Designing a minibinder against a shark thialysine acetyltransferase-like protein

The chosen site on thialysine N-epsilon-acetyltransferase-like isoform X1, from sharks (Selachii), poses a problem of mixed chemistry. A glycine-rich loop offers backbone groups for hydrogen bonding, the neighbouring helices and strands present aliphatic and aromatic side chains, and charged residues lie among them. A binder must cover the nonpolar surface while compensating the polar groups it takes out of water. Binding has not been measured here; all structures and outcomes are computed.

The target sequence is: MFTVREARPEDSEHIVRMIKELAEYEKLADQVAQTAEGLIRDGFTEGPYYKCLVAEVPADQAFRGHTVVGYALYFFSYVGWKGRAVYLEDLYVMEELRGKGIGSALLRKVAEVALQNKCSLLNFVVLNNNFPSIDFYQAKGAVDLTKSEGWHLFRFQEEQLEKLAGGKGQNAPASPSP

The starting design, a 71-residue minibinder, is: SPFEPPKNAQEAIEMVEDFKLTSYPGYSVERTQDFYDAVRSYLKNDKNLTPEQRALLERWEGVLLRMLEEQ

Initially, the binder's first helix lies against the target loop around Gly99 and the adjoining nonpolar surface, while its third helix covers the target helix running from Phe131 to Lys140. Each variant is made from the best design so far and compared with it.

The predicted outcome of E70A is a large loss of binding. Glu70, in the binder's third helix, rests against target Phe131, and with alanine no reliable complex is obtained. The shorter side chain may leave the ring uncovered, although so small a contact hardly explains so large an effect. The starting design is kept.

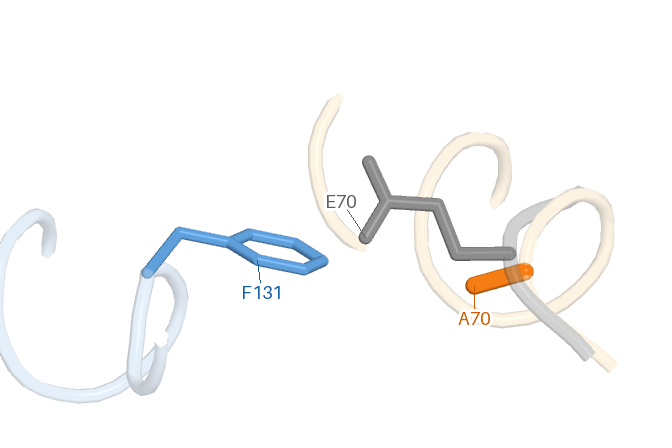
E70A beside target Phe131, with the variant laid onto the earlier pose; in the close-ups, old side chains are gray, new ones orange and target residues blue. The close-ups each come from a single predicted structure, whose polar contacts are dashed; the discussion ignores those that don't recur across predictions.

With S23A and Y24G, the modelled complex seems more tightly bound. Both lie in the loop after the binder's first helix. Ala23 keeps the serine's contact with target Pro132. Tyr24 had touched target Leu22 and Leu127 and hydrogen-bonded to Glu26, whereas glycine only grazes Asn130 and Ser133. Binder Lys20 gains a backbone-to-backbone hydrogen bond with target Ser133, and binder Pro25 and Ser28 reach target Glu26 and Glu95, respectively. A smaller, more flexible loop may settle better, though neither mutation can be credited alone. Both are carried forward.

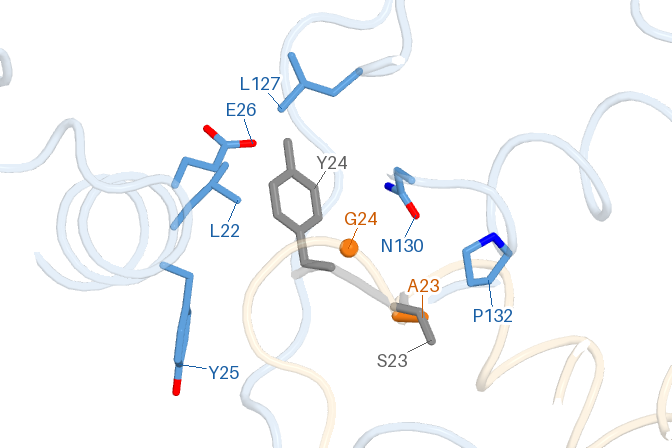
S23A and Y24G among target Leu22, Tyr25, Glu26, Leu127, Asn130 and Pro132.

The model estimates that K20E with M67A greatly diminishes binding. Binder Lys20 had formed a salt bridge with target Asp135, and binder Met67 had covered target Phe131 and Pro132; the variant has no dependable placement. Glutamate could repel Asp135 and alanine removes nonpolar surface, so either may be responsible. The pair is discarded.

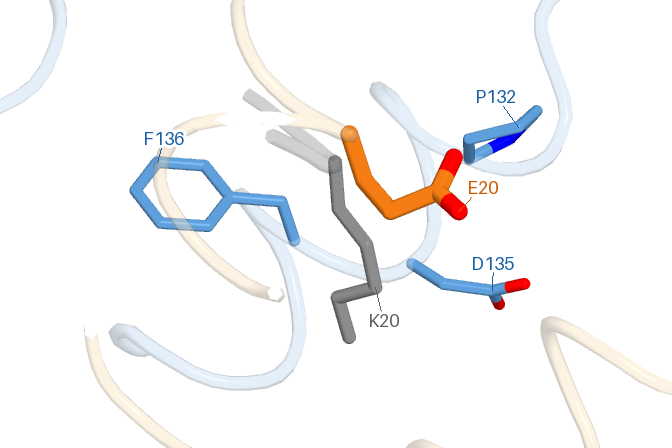
K20E near target Pro132, Asp135 and Phe136.

With T22Y and M67V in place, the binder is expected to bind much worse. Thr22, ending the first helix, had fitted against target Val93 and Arg98. Tyrosine keeps only Arg98, and its backbone bonds to target Asn130 and Ser133 instead of Arg98. Binder Val67 touches target Phe131 but no longer Pro132, and the backbone-to-backbone bond of binder Lys20 disappears. The ring may displace the helix end, or valine may be too short. Neither is retained.

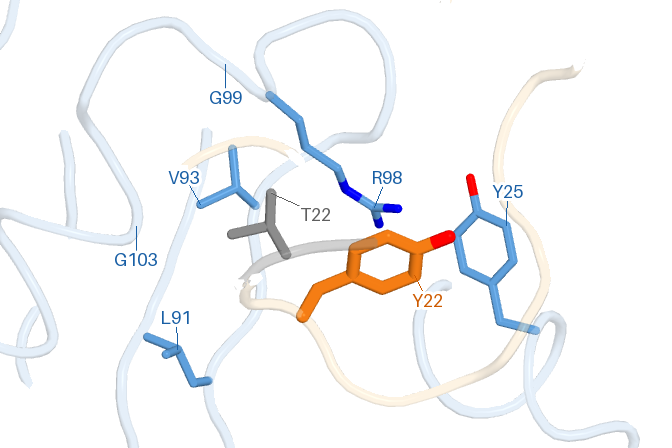
T22Y with target Tyr25, Leu91, Val93, Arg98, Gly99 and Gly103.

For P2E, the computation gives essentially unaltered binding. Position 2 lies in the binder's N-terminal tail, where neither proline nor glutamate makes a lasting contact with the target. The added charge presumably stays in water, and the design keeps its proline.

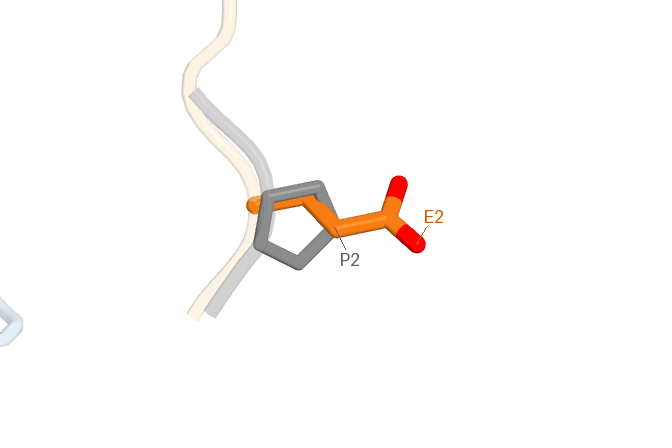
P2E, with no target residue close enough to be drawn.

The predicted outcome of R31N with R59M is a severe loss of binding, with no trustworthy arrangement of the two chains. Arg31, in the binder's second helix, had only brushed target Glu96, but Arg59, in the third, had paired with target Asp135 and touched Ala139. Methionine cannot form that salt bridge, making it the likelier cause, though both mutations remove positive charge near acidic residues. Both arginines stay.

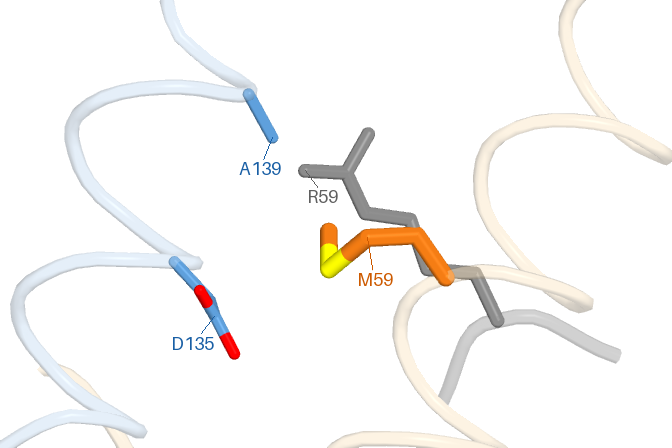
R59M beside target Asp135 and Ala139.

With L21Y, the modelled complex seems far more loosely bound. Leu21, in the binder's first helix, fills a pocket formed by target Leu91, Gly103, Leu107, Phe136 and Tyr137. Tyrosine yields no convincing complex, probably because its rigid ring and hydroxyl are too long and polar for this space. Leucine is kept.

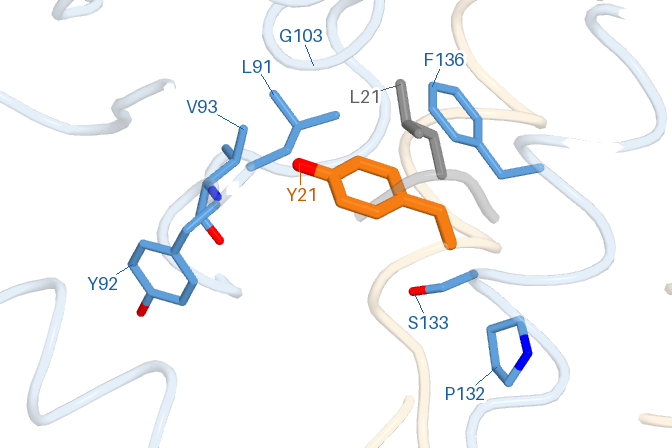
L21Y among target Leu91, Tyr92, Val93, Gly103, Pro132, Ser133 and Phe136.

The model estimates that D18N with F19H sharply diminishes binding, leaving the binder's position uncertain. In the first helix, Asp18 had hydrogen-bonded to the target backbone at Gly99, Lys100, Gly101, Gly103 and Ser104, and to the Ser104 side chain, while Phe19 lay against target Arg98. Backbone amides gathered at the start of a helix typically welcome an anion, so neutral asparagine is a plausible culprit, though histidine may contribute. Neither is adopted.

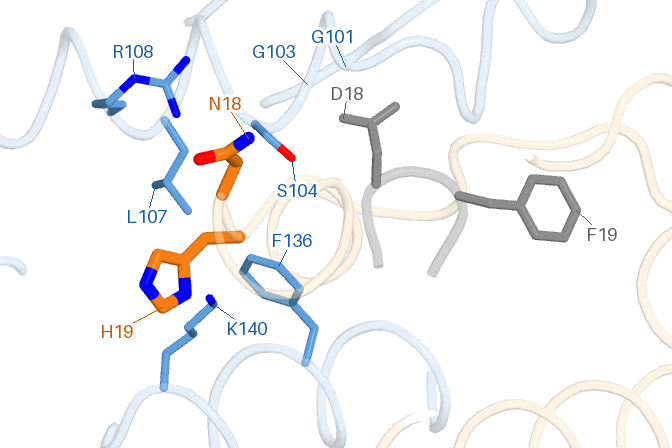
D18N and F19H laid onto the earlier pose, with target Gly101, Gly103, Ser104, Leu107 and Phe136.

With P25D and F35Y in place, the binder is expected to bind far worse. The binder's loop residue Pro25 had touched target Leu22, Tyr25 and Glu26; aspartate trades these for a hydrogen bond to target Asn130. In the second helix, Tyr35 remains marginal, skimming target Arg98 and Gly99. Despite some new contacts, binder Lys20 loses its backbone bonds to target Ser133, and binder Phe19 leaves Arg98. Exchanging a rigid residue for a charge near Glu26 may unsettle the loop, but the effects are not separable. The variant is dropped.

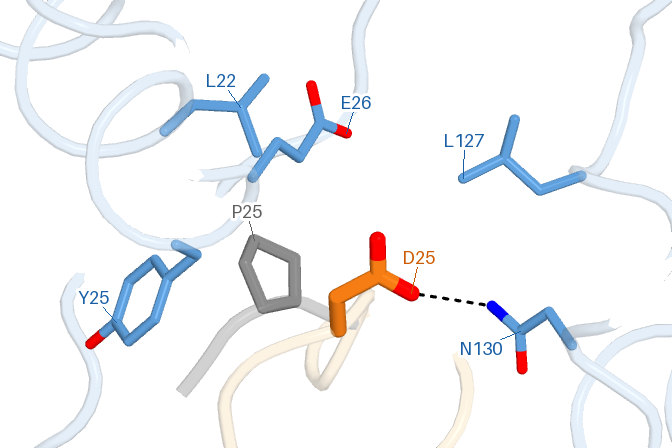
P25D near target Leu22, Tyr25, Glu26, Leu127 and Asn130.

For S1G, the computation gives about the same binding. The binder's terminal serine makes only glancing contact with target Glu96, and glycine makes none that persists. This end of the chain appears to contribute little, and serine remains.

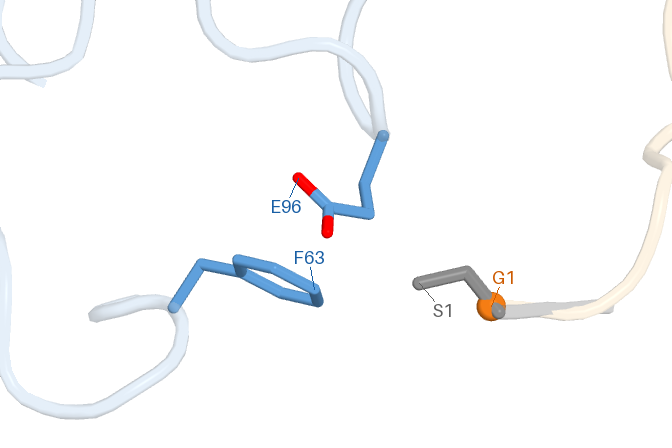
S1G with target Phe63 and Glu96.

The predicted outcome of D18W with E70Y is a large loss of binding, and no credible complex emerges. Tryptophan cannot reproduce the hydrogen bonds from binder Asp18 to the target's glycine-rich loop and is probably too bulky there. Tyrosine also replaces the glutamate facing target Phe131, a position already sensitive on its own, so the cause stays ambiguous. Both are set aside.

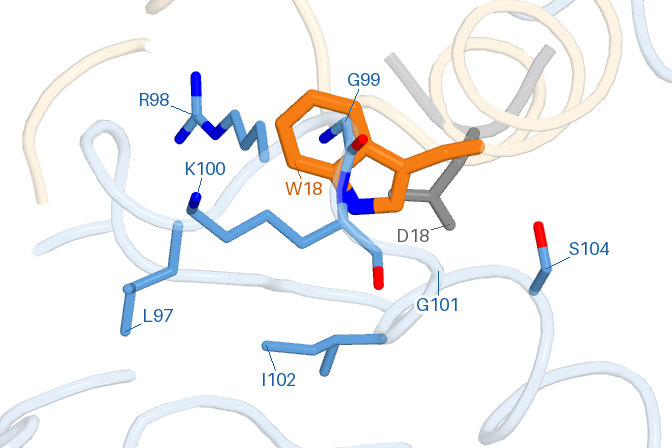
D18W laid onto the earlier pose, against target Leu97 through Ile102 and Ser104.

With F19L, the modelled complex seems more loosely bound. Binder Phe19 had lain against target Arg98, whereas leucine scarcely reaches Arg98 or Gly99. More distant contacts also lapse: binder Pro25 with target Glu26, Arg59 with Ala139, and Val63 with Phe131. The ring may therefore help position the binder as a whole, and it is retained.

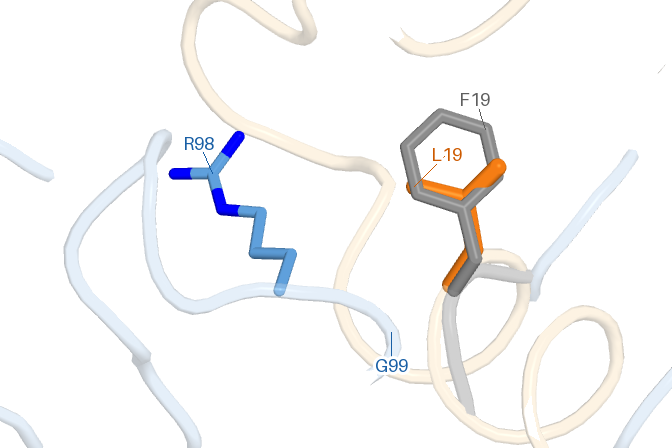
F19L beside target Arg98 and Gly99.

The model estimates that R59P with E70I greatly diminishes binding, and it cannot place the binder with any assurance. Proline removes the salt bridge to target Asp135 and may distort the binder's third helix, while isoleucine changes the residue covering target Phe131. Either could account for the result, and neither is carried forward.

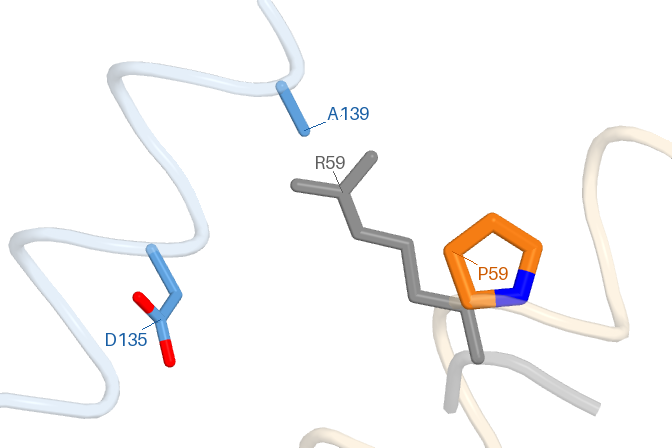
R59P next to target Asp135 and Ala139.

With K20L in place, the binder is expected to bind much better. Leucine gives up the lysine's salt bridge to target Asp135, its contact with Phe136 and the backbone-to-backbone bond with Ser133, but still touches Pro132 and keeps a hydrogen bond from its backbone to Ser133. Binder Trp60 now reaches target Asp135 and Phe136, and binder Asp18 adds a bond to the backbone of target Ile102. Binder Phe19 and Ser28 slip from target Arg98 and Glu95, so those contacts appear dispensable. A nonpolar residue probably costs less to bury here than a charge, especially as binder Arg59 already pairs with Asp135. This becomes the best design so far.

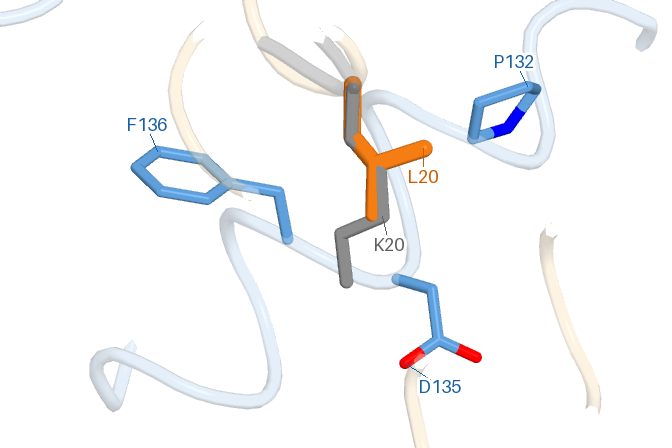
K20L with target Pro132, Asp135 and Phe136.

For L21D, the computation gives much weaker binding. Aspartate at binder position 21 finds hydrogen bonds to target Ser104 and still touches Gly103 and Phe136, but loses the leucine's packing against Leu91, Leu107 and Tyr137. The new bonds apparently cannot repay the burial of a charge in an underfilled, nonpolar pocket. Leucine stays.

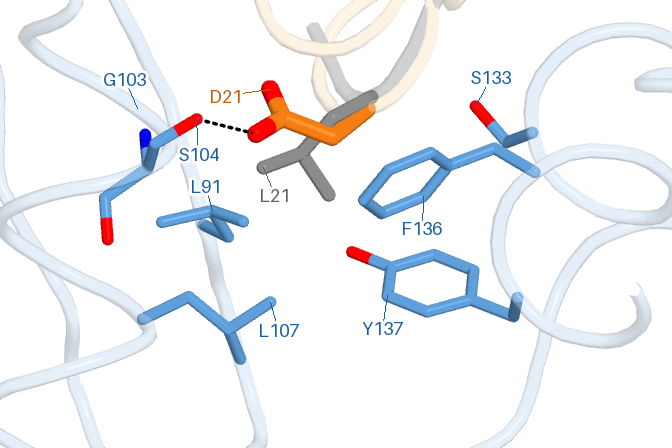
L21D among target Leu91, Gly103, Ser104, Leu107, Phe136 and Tyr137.

The predicted outcome of L21K with F35Y is a large loss of binding. Binder Lys21 touches target Gly103, Leu107 and Phe136 and bonds to Ser104, but misses Leu91 and Tyr137. Binder Tyr35 loosens the phenylalanine's contact with target Gly99, and binder Asp18 loses its bond to Ile102. A buried charge is the likely cause, although the tyrosine's share is unknown. Both are discarded.

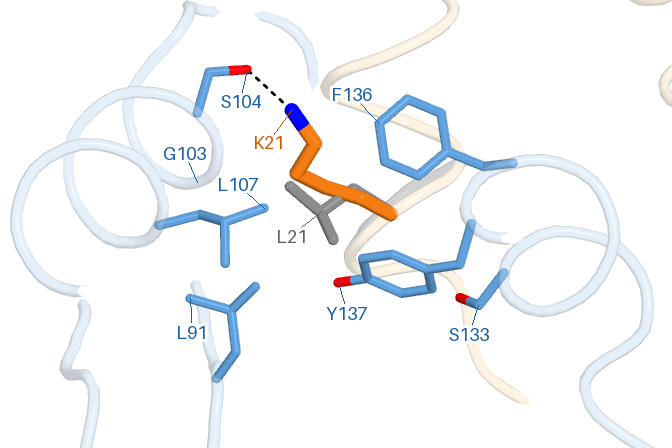
L21K among target Leu91, Gly103, Ser104, Leu107, Phe136 and Tyr137.

With F35I, the modelled complex seems just as tightly bound. Isoleucine in the binder's second helix gives up the contact with target Gly99, but binder Met15 takes it over and binder Phe19 returns to target Arg98. These shifts may compensate, and phenylalanine is kept.

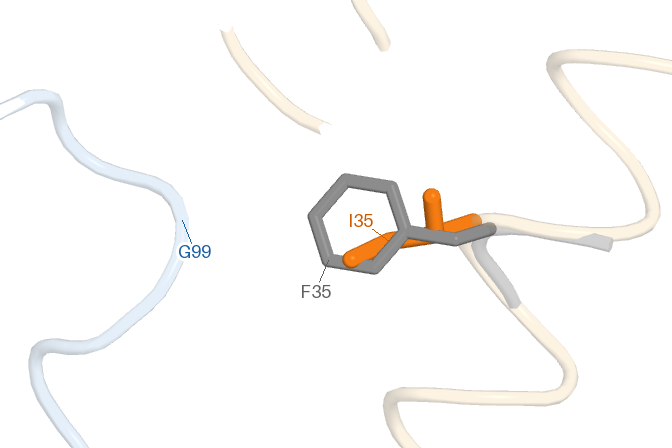
F35I near target Gly99.

The model estimates that L21Q diminishes binding. Glutamine at binder position 21 still reaches target Leu91, Leu107 and Phe136 and bonds to the Gly103 backbone, but loses Tyr137. Being neutral and close to leucine in size may explain why it costs less than aspartate or tyrosine, yet its amide seems a poor match for the pocket. It is not adopted.

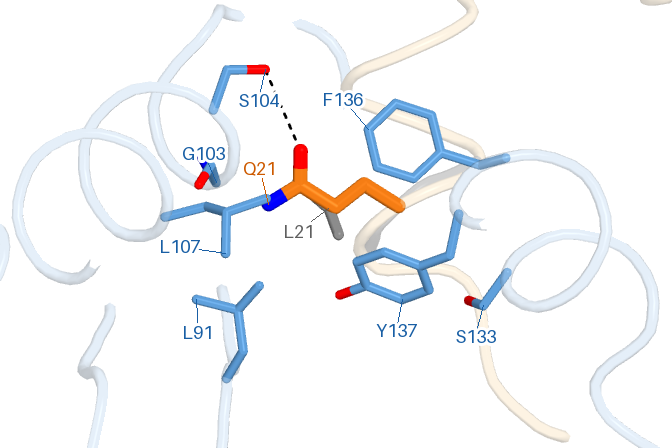
L21Q among target Leu91, Gly103, Ser104, Leu107, Phe136 and Tyr137.

The best design overall carries K20L, S23A and Y24G. Its interface is modelled with confidence, and it is predicted to bind far better than the starting design.

Its sequence is: SPFEPPKNAQEAIEMVEDFLLTAGPGYSVERTQDFYDAVRSYLKNDKNLTPEQRALLERWEGVLLRMLEEQ

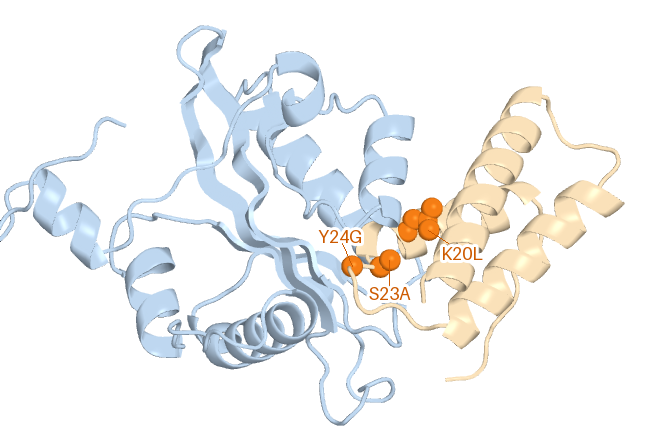
The final complex, with the target pale blue, the binder pale orange and side chains that differ from the start shown as orange spheres.

For this target, the predictions favor an interface centred on the binder's first helix. Position 21 is best served by leucine in the pocket of target Leu91, Leu107, Phe136 and Tyr137; charged, polar and bulkier replacements all fare worse. Position 20 prefers leucine to lysine beside target Pro132, and position 19 prefers phenylalanine to leucine. Aspartate at position 18 appears suited to the target's glycine-rich loop, though it is never changed alone. Evidence from paired mutations likewise supports a compact Thr22, alanine and glycine at positions 23 and 24, and Pro25.

In the binder's third helix, the predictions favor Glu70 against target Phe131 and, less directly, Arg59 for target Asp135 and a long nonpolar Met67 over Phe131 and Pro132. The N-terminal residues tolerate the changes tried, and position 35 accepts isoleucine. The features to avoid are charge at positions 20 and 21, large rings at positions 18, 21 and 22, and shortened side chains over target Phe131. Additional hydrogen bonds are not predicted to make up for lost nonpolar fit in the pocket.